Side-chain substitutions in a minibinder against a DUF1642 protein

The target was a DUF1642 domain-containing protein, named for a domain of unknown function. Its modeled binding site spanned several strands, their adjoining loops and nearby helices.

Target sequence: MIKIYQKQPIQAEQFNGTTDSANRLGVEWEDGNGFIGDPSYTPESQPCWYIPEDKFTVFGYDENSIKPDDWIIECSGNIRLIMTNNEFKKDYAELPVIPKSWADTIEEYKANHYRMDEIFTEWSWNYDEQELIARAWLDGYQVEAQHDTRTD

The binder had 88 residues, and all substitutions fell in its first or second helix.

Starting sequence: GMLEEQLRAAQAQSKRLENILYGLLAEKRRIKRENPPDDPRAKAQKKEIKDQVVIYVHQVMATERTIEILKYMIARERRERGEDDDNN

Backbone model:
């Protein structure tokens, strides 16, 4: 029987409306026909970003159009789902991003079979840090990157 | 072997789910063609379709993860038997 895993990591990226983001995501710009005084002007012909459907099967709220702050979820090689930021945040949480030293501590404690609550005696954790490391222990985590971490 | 049969079944399931998604896209496009842009009933129908799409997208993702796990297990099994498999 095929097993379906819940709460698996998803491949998703937020479109930020820049050309660099668009190039990574396969998003293109449509100029539209939106200036006043043009006899062919319609509200539906406004400029927009979109995901081309010749390469992708796209599931969005308005066909294949996308707005800044929307999320693109990659389902298979050519299937894309567009969610608004509000929809995405209701259904998904990014795994906690933690420093490598925290990750090493978590793995040391798990490997030595210490109880999870003992990690709170390791350092002077404030309230927010205690919540973050508990979530990282239980749900998994991502380690802060040591390469170029600019937002591209 | 048994793992390869499970892999083929998971790949077939992934394709079946993708075909369901293509059908939902076609239905959404039909609703758009047949209704005015601001029709409240058509908007509700398209939202219901989007909710179904989200469900099936999650099922495709889970099935594809199962596929990747099966591929890993097959590759590991072959490495553990590599000398015998290559000579058979």
């Amino acid at each position: 029987m095929i097993k379906i895993y819940q709460k698996q990591p998803i491949q998703a990226e937020q479109f930020n409306g820049t050309t660099d983001s668009a190039n990574r995501l396969g998003v293109e710009w449509e100029d539209g026909n939106g200036f006043i005084g043009d006899p062919s002007y319609t509200p539906e012909s406004q400029p927009c970003w979109y995901i081309p459907e010749d390469k992708f099967t796209v599931f969005g709220y308005d066909e294949n159009s996308i707005k800044p702050d929307d999320w693109i979820i990659e389902c298979s090689g050519n299937i894309r789902l567009i969610m608004t930021n509000n929809e995405f945040k209701k259904d998904y949480a990014e795994l906690p991003v933690i420093p490598k030293s925290w990750a090493d501590t978590i793995e040391e404690y798990k490997a030595n079979h210490y109880r999870m609550d003992e990690i709170f005696t390791e350092w002077s954790w404030n309230y927010d840090e205690q919540e973050l490391i508990a979530r990282a222990w239980l749900d998994g985590y991502q380690v802060e990157a040591q390469h170029d971490t600019r937002t591209d | 072997g048994m793992l390869e049969e499970q892999l083929r079944a998971a790949q077939a399931q992934s394709k079946r789910l993708e075909n369901i998604l293509y059908g939902l896209l076609a239905e959404k496009r039909r609703i758009k063609r047949e209704n005015p842009p601001d029709d409240p009933r058509a908007k509700a129908q398209k939202k219901e379709i989007k909710d179904q799409v989200v469900i099936y997208v999650h099922q495709v993702m889970a099935t594809e993860r199962t596929i990747e796990i099966l591929k890993y297990m097959i590759a590991r099994e072959r490495r553990e038997r590599g000398e015998d498999d290559d000579n058979n």

No measurements enter this account; structures and outcomes alike were predicted. Each step modified the current lead, the best variant so far, and was judged against it.

Step 1, R29→A in the first helix, was predicted to give a poorer binder than the starting design. Neither could be placed reliably on the target, so contacts could not explain the loss. R29 stayed.

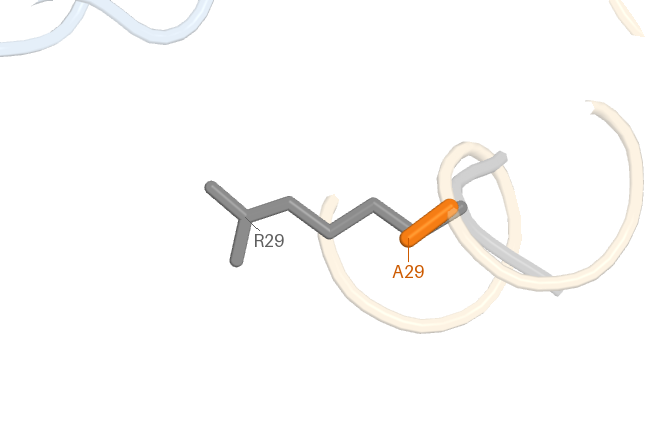
R29→A, with the old binder overlaid on the new pose, the old side chain gray and the new orange; target residues, blue elsewhere, are too distant to appear. These views use one predicted model apiece and draw its polar contacts as dashes; the text goes by what most predictions agree on, which may be fewer bonds.

When K32→R in the first helix and R65→Q in the second were modeled in step 2, the stability of the complex was about the same. The binder's position remained uncertain, and neither substitution was kept.

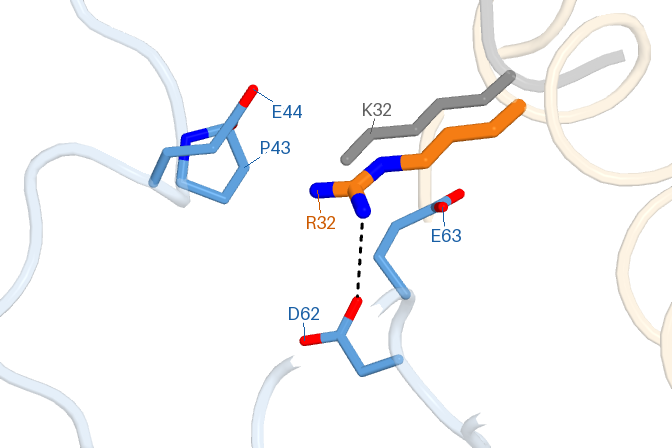
K32→R with target P43, E44, D62 and E63.

Step 3, K50→Y in the second helix, was classified as strongly enhancing predicted affinity. The binder now took a defined position, with Y50 lying against target F59, G60, Y61, L81 and E87 and hydrogen bonding to target E87 and the I82 backbone. A flat, rigid side chain with a polar tip probably suited this partly nonpolar patch better than flexible lysine. This variant became the current lead.

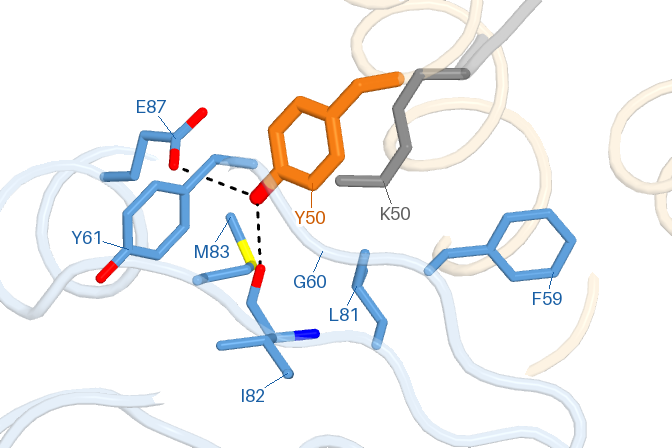
K50→Y with target F59, G60, Y61, L81, I82 and E87.

With Y50→H and Y72→E, both in the second helix, the step 4 binder was expected to bind much as before. H50 retained target G60, Y61 and the hydrogen bond to E87 but gave up tyrosine's other partners, while position 72 lost touch with target H113. The binder shifted, bringing its E18 against target I79 and its Y22 against target F59, perhaps in compensation. The pair was set aside.

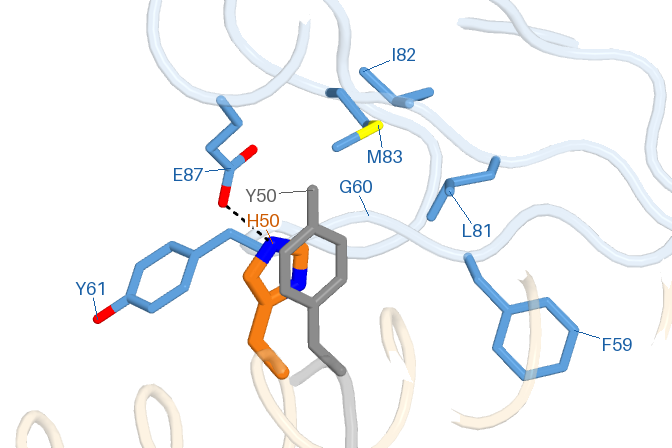
Y50→H with target F59, G60, Y61, L81, I82 and E87.

Given L21→M in the first helix and V57→T in the second, the binder of step 5 was predicted to bind worse. L21 had only grazed target F59 and I79, whereas M21 rested on target C75 and I79. T57 added target I73 to valine's partners, C75 and L81. Placing a hydroxyl among these nonpolar residues may have outweighed the added contact, but neither substitution was tested alone. Both were dropped.

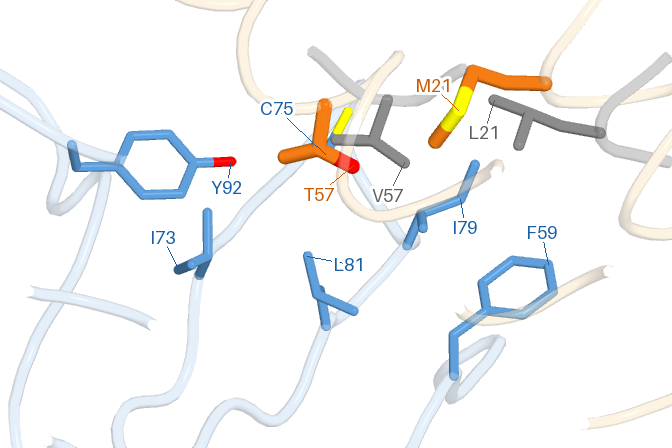
V57→T and L21→M with target F59, I73, C75, I79, L81 and Y92.

In step 6, the binder bearing V53→F in the second helix was computed to engage the target less tightly than the current lead. Valine had touched target F59; phenylalanine also reached target I79 and L81. The binder moved, making new contacts through L25, R29 and I49 but pulling its V60 off target C75. The large ring probably acted as a wedge at a closely fitting spot, and it was not kept.

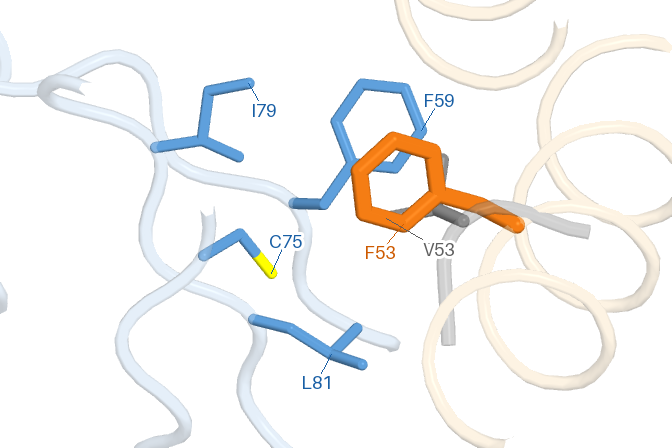
V53→F with target F59, C75, I79 and L81.

Against the current lead, K46→R and V60→M in the second helix left predicted binding essentially unchanged in step 7. Arginine preserved the salt bridge to target E63, and methionine, like valine, lay on target C75. A shift in pose paired binder R29 with target E53, without net benefit. Neither substitution went forward.

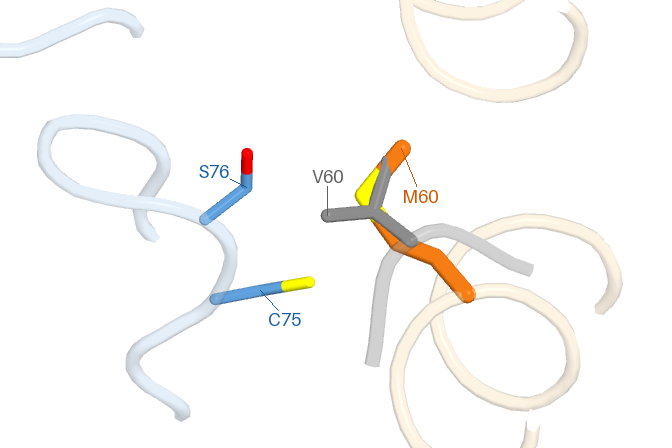
V60→M with target C75 and S76.

When V53→A was modeled in step 8, the complex was stabilized. Alanine still touched target F59, and the binder resettled so that its L24 met that ring too. With alanine ahead of valine and valine ahead of phenylalanine, a small side chain here seemed to leave room for both helices to close around target F59. This variant became the current lead.

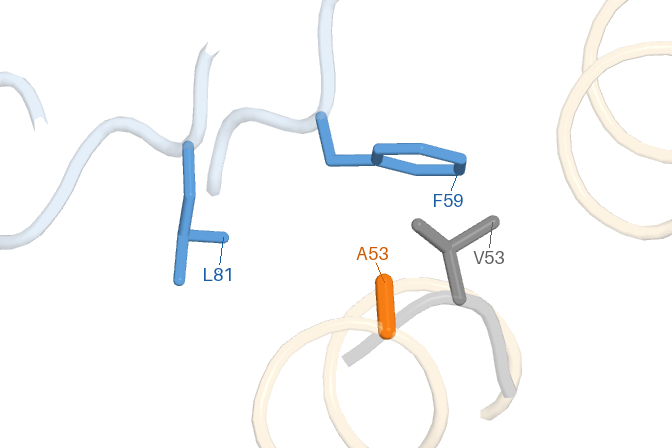
V53→A with target F59 and L81.

Step 9 combined S14→L and L25→D in the first helix and was classified as enhancing predicted affinity. S14 had lacked a steady partner, whereas L14 reached target S76. D25 lay against target T57 and F59, as leucine had. Binder E18 and Y22 gained hydrogen bonds to the target G77 backbone, and Y22 lost its bond to target N78. A closer fit along this loop may explain the gain, though neither substitution could be credited alone. Both entered the current lead.

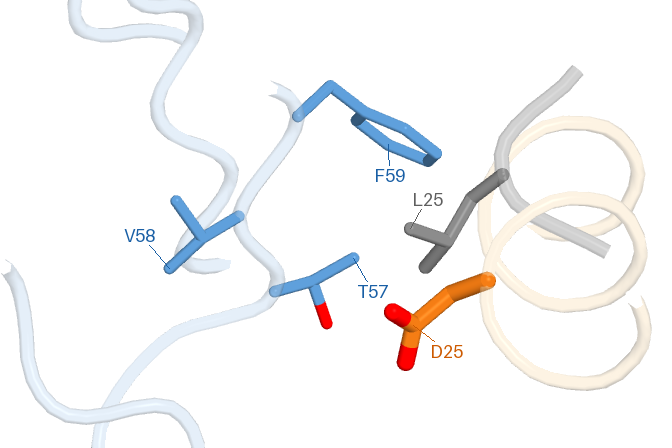
L25→D with target T57, V58 and F59.

With L24→M in the first helix, the step 10 binder was expected to bind about as avidly as before. Either nonpolar side chain could cover target F59, and added contacts from binder I49 and M61 brought no evident advantage. L24 stayed.

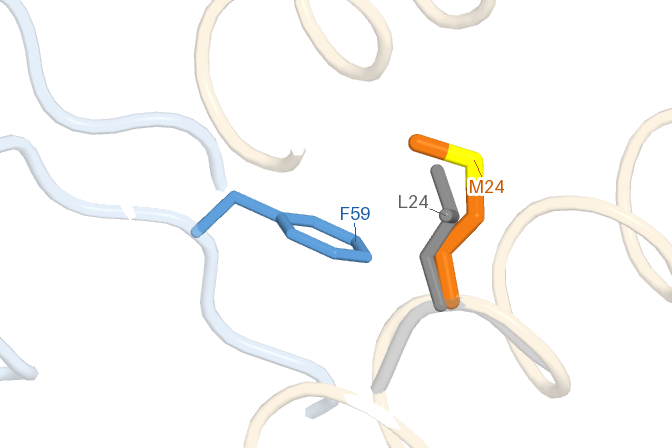
L24→M with target F59.

Given R76→H late in the second helix, the binder of step 11 was predicted to bind no differently. Arginine had no lasting contact, and histidine merely brushed target H113. Binder H58 and E64 lost some packing at no apparent cost. R76 was retained.

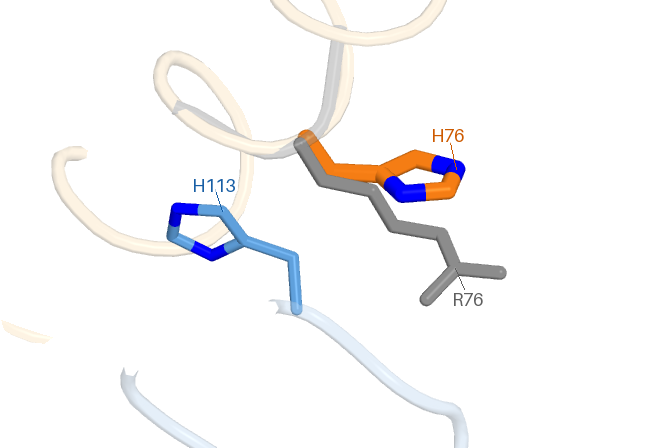
R76→H with target H113, the old binder overlaid on the new pose.

In step 12, the binder bearing Y72→E alone was computed to engage the target about as tightly as the current lead. In this pose neither residue held a steady contact, which probably explained why exchanging a ring for a charge mattered so little. Y72 stayed.

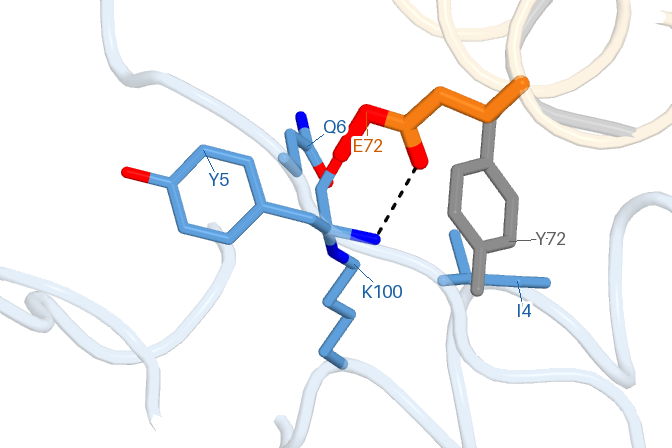
Y72→E with target I4, Y5, Q6 and K100, the old binder overlaid on the new pose.

Step 13, E18→M in the first helix with R76→H, was predicted to leave binding much the same. M18 lay against target S76 and I79 but could not reproduce glutamate's hydrogen bonds to target S76 and G77, and binder L14 and Y22 also lost contacts. Meanwhile, H76 reached target D117 and binder E64 hydrogen bonded to target S76. Gains and losses may have canceled, and the pair was not kept.

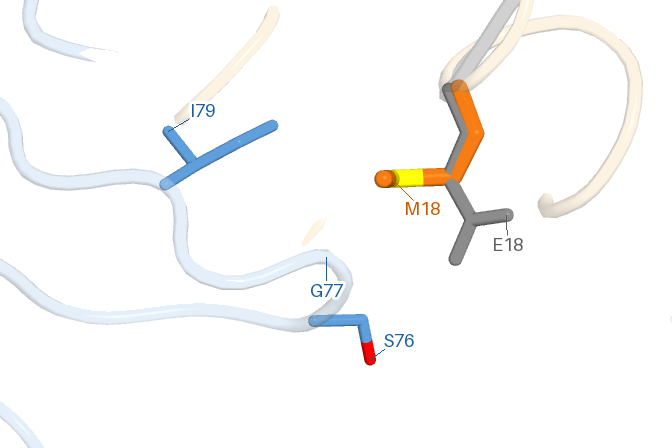
E18→M with target S76, G77 and I79, the old binder overlaid on the new pose.

When E68→D in the second helix was modeled in step 14, the complex was essentially unaffected. The substitution shortened an acidic side chain that had no steady target partner at either length. E68 remained.

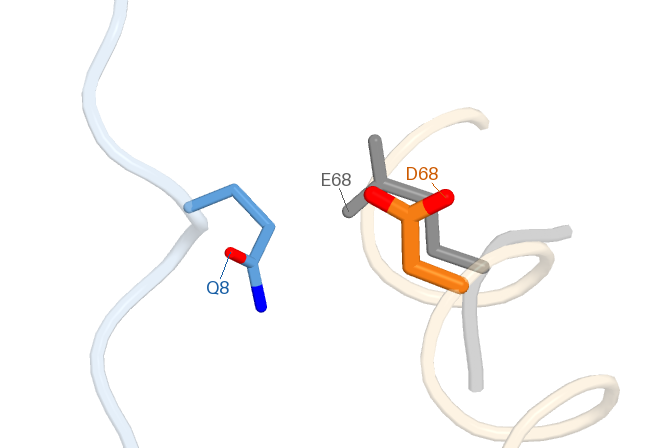
E68→D with target Q8.

Step 15, Y50→R, was classified as neutral for predicted affinity. Arginine lost target L81 but kept target F59, G60, Y61 and the bond to the I82 backbone, and it formed a salt bridge with target E87. Since lysine had fared far worse than tyrosine, positive charge alone seemed insufficient. Tyrosine, histidine and arginine all offer a flat group that can hydrogen bond, plausibly the useful feature. Y50 stayed.

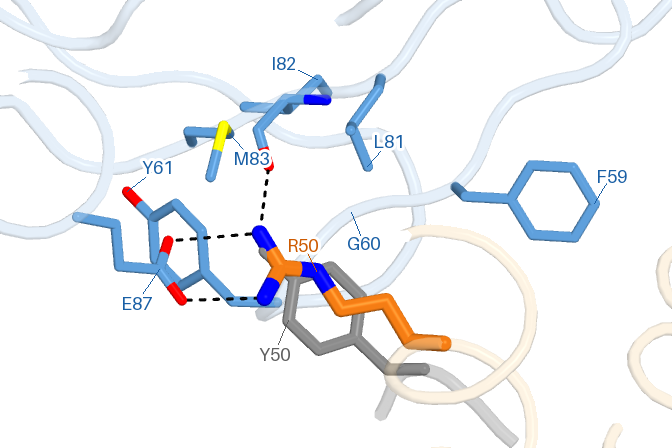
Y50→R with target F59, G60, Y61, L81, I82 and E87.

With I69→F in the second helix, the step 16 binder was expected to hold the target much as before. Isoleucine had skimmed target I2, while phenylalanine settled against target L138. This peripheral nonpolar contact apparently added little, and I69 was retained.

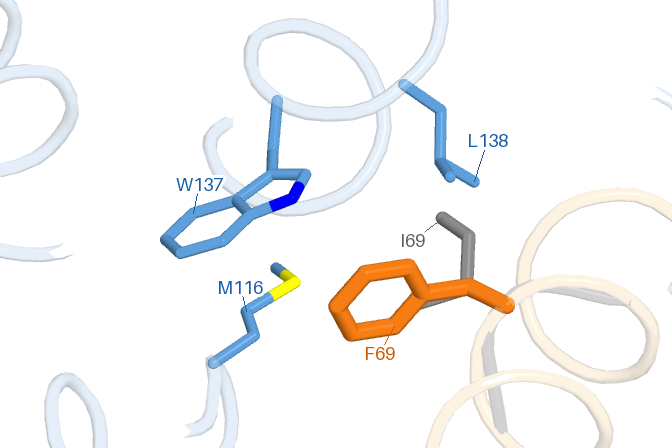
I69→F with target M116, W137 and L138, the old binder overlaid on the new pose.

Given Y72→Q in step 17, the binder was predicted to bind about equally well. Glutamine, like tyrosine and glutamate, found no persistent partner on the target. The current lead stood.

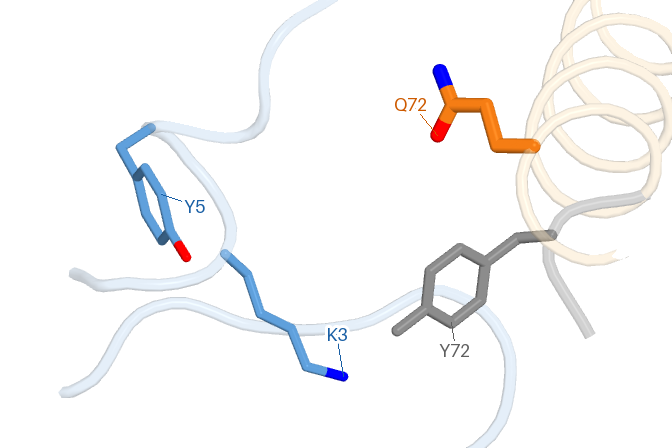
Y72→Q with target K3 and Y5.

In step 18, the binder bearing V60→N was computed to engage the target about as tightly as the current lead. Asparagine kept valine's contact with target C75 and added a hydrogen bond to target S76. However, binder L14 left target S76 and binder E18 left target G77, possibly offsetting the new bond. V60 stayed.

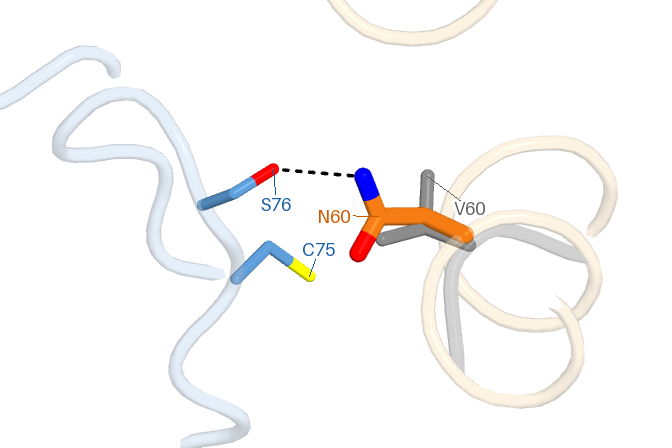
V60→N with target C75 and S76, the old binder overlaid on the new pose.

Against the current lead, K46→R alone left predicted binding about the same in step 19. Arginine maintained the salt bridge with target E63 and also lay against it, while binder E64 slipped off target C75. Either positive side chain seemed adequate, and K46 remained.

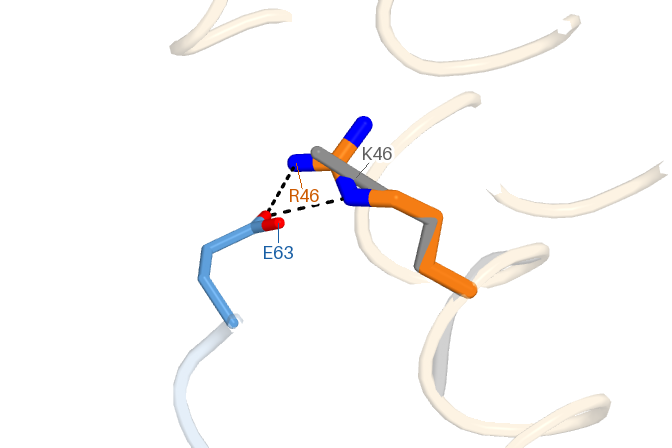
K46→R with target E63, the old binder overlaid on the new pose.

The best design overall was that of step 9, carrying S14→L, L25→D, K50→Y and V53→A. It was predicted to bind far better than the start, through a confidently modeled interface.

Final sequence: GMLEEQLRAAQAQLKRLENILYGLDAEKRRIKRENPPDDPRAKAQKKEIYDQAVIYVHQVMATERTIEILKYMIARERRERGEDDDNN

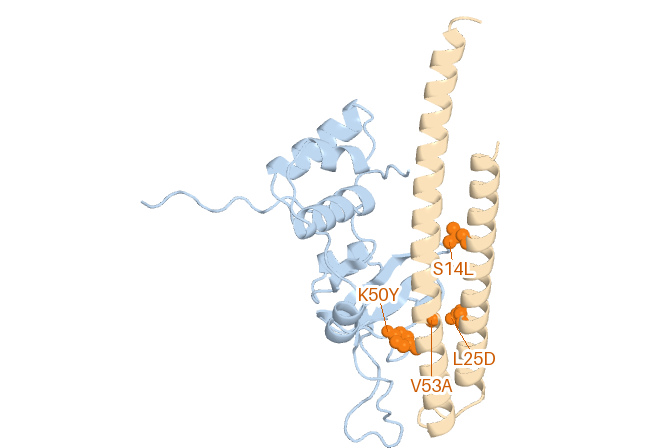
The final complex, with the target pale blue, the binder pale orange and side chains that differ from the start as orange spheres.

The predictions favored, above all, a flat, hydrogen-bonding side chain at binder position 50, facing target G60, Y61 and E87; tyrosine and arginine served about equally. They also favored a small residue at binder position 53, which flanked target F59 together with nonpolar L21 and L24. Binder L14 and D25 helped as a pair, with E18 and Y22 bonding to the target G77 backbone. In the best model, binder V54, V57, V60 and M61 covered the nonpolar patch of target I73, C75 and L81, while positive binder residues 28, 46 and 65 met target E53, E63 and D139, respectively.

The predictions disfavored lysine at binder position 50, bulk at 53, the combination of M21 and T57 and, in the starting design, alanine at 29. Substitutions at 68, 69, 72 and 76 made little difference, and added contacts alone were an unreliable guide to stronger predicted binding.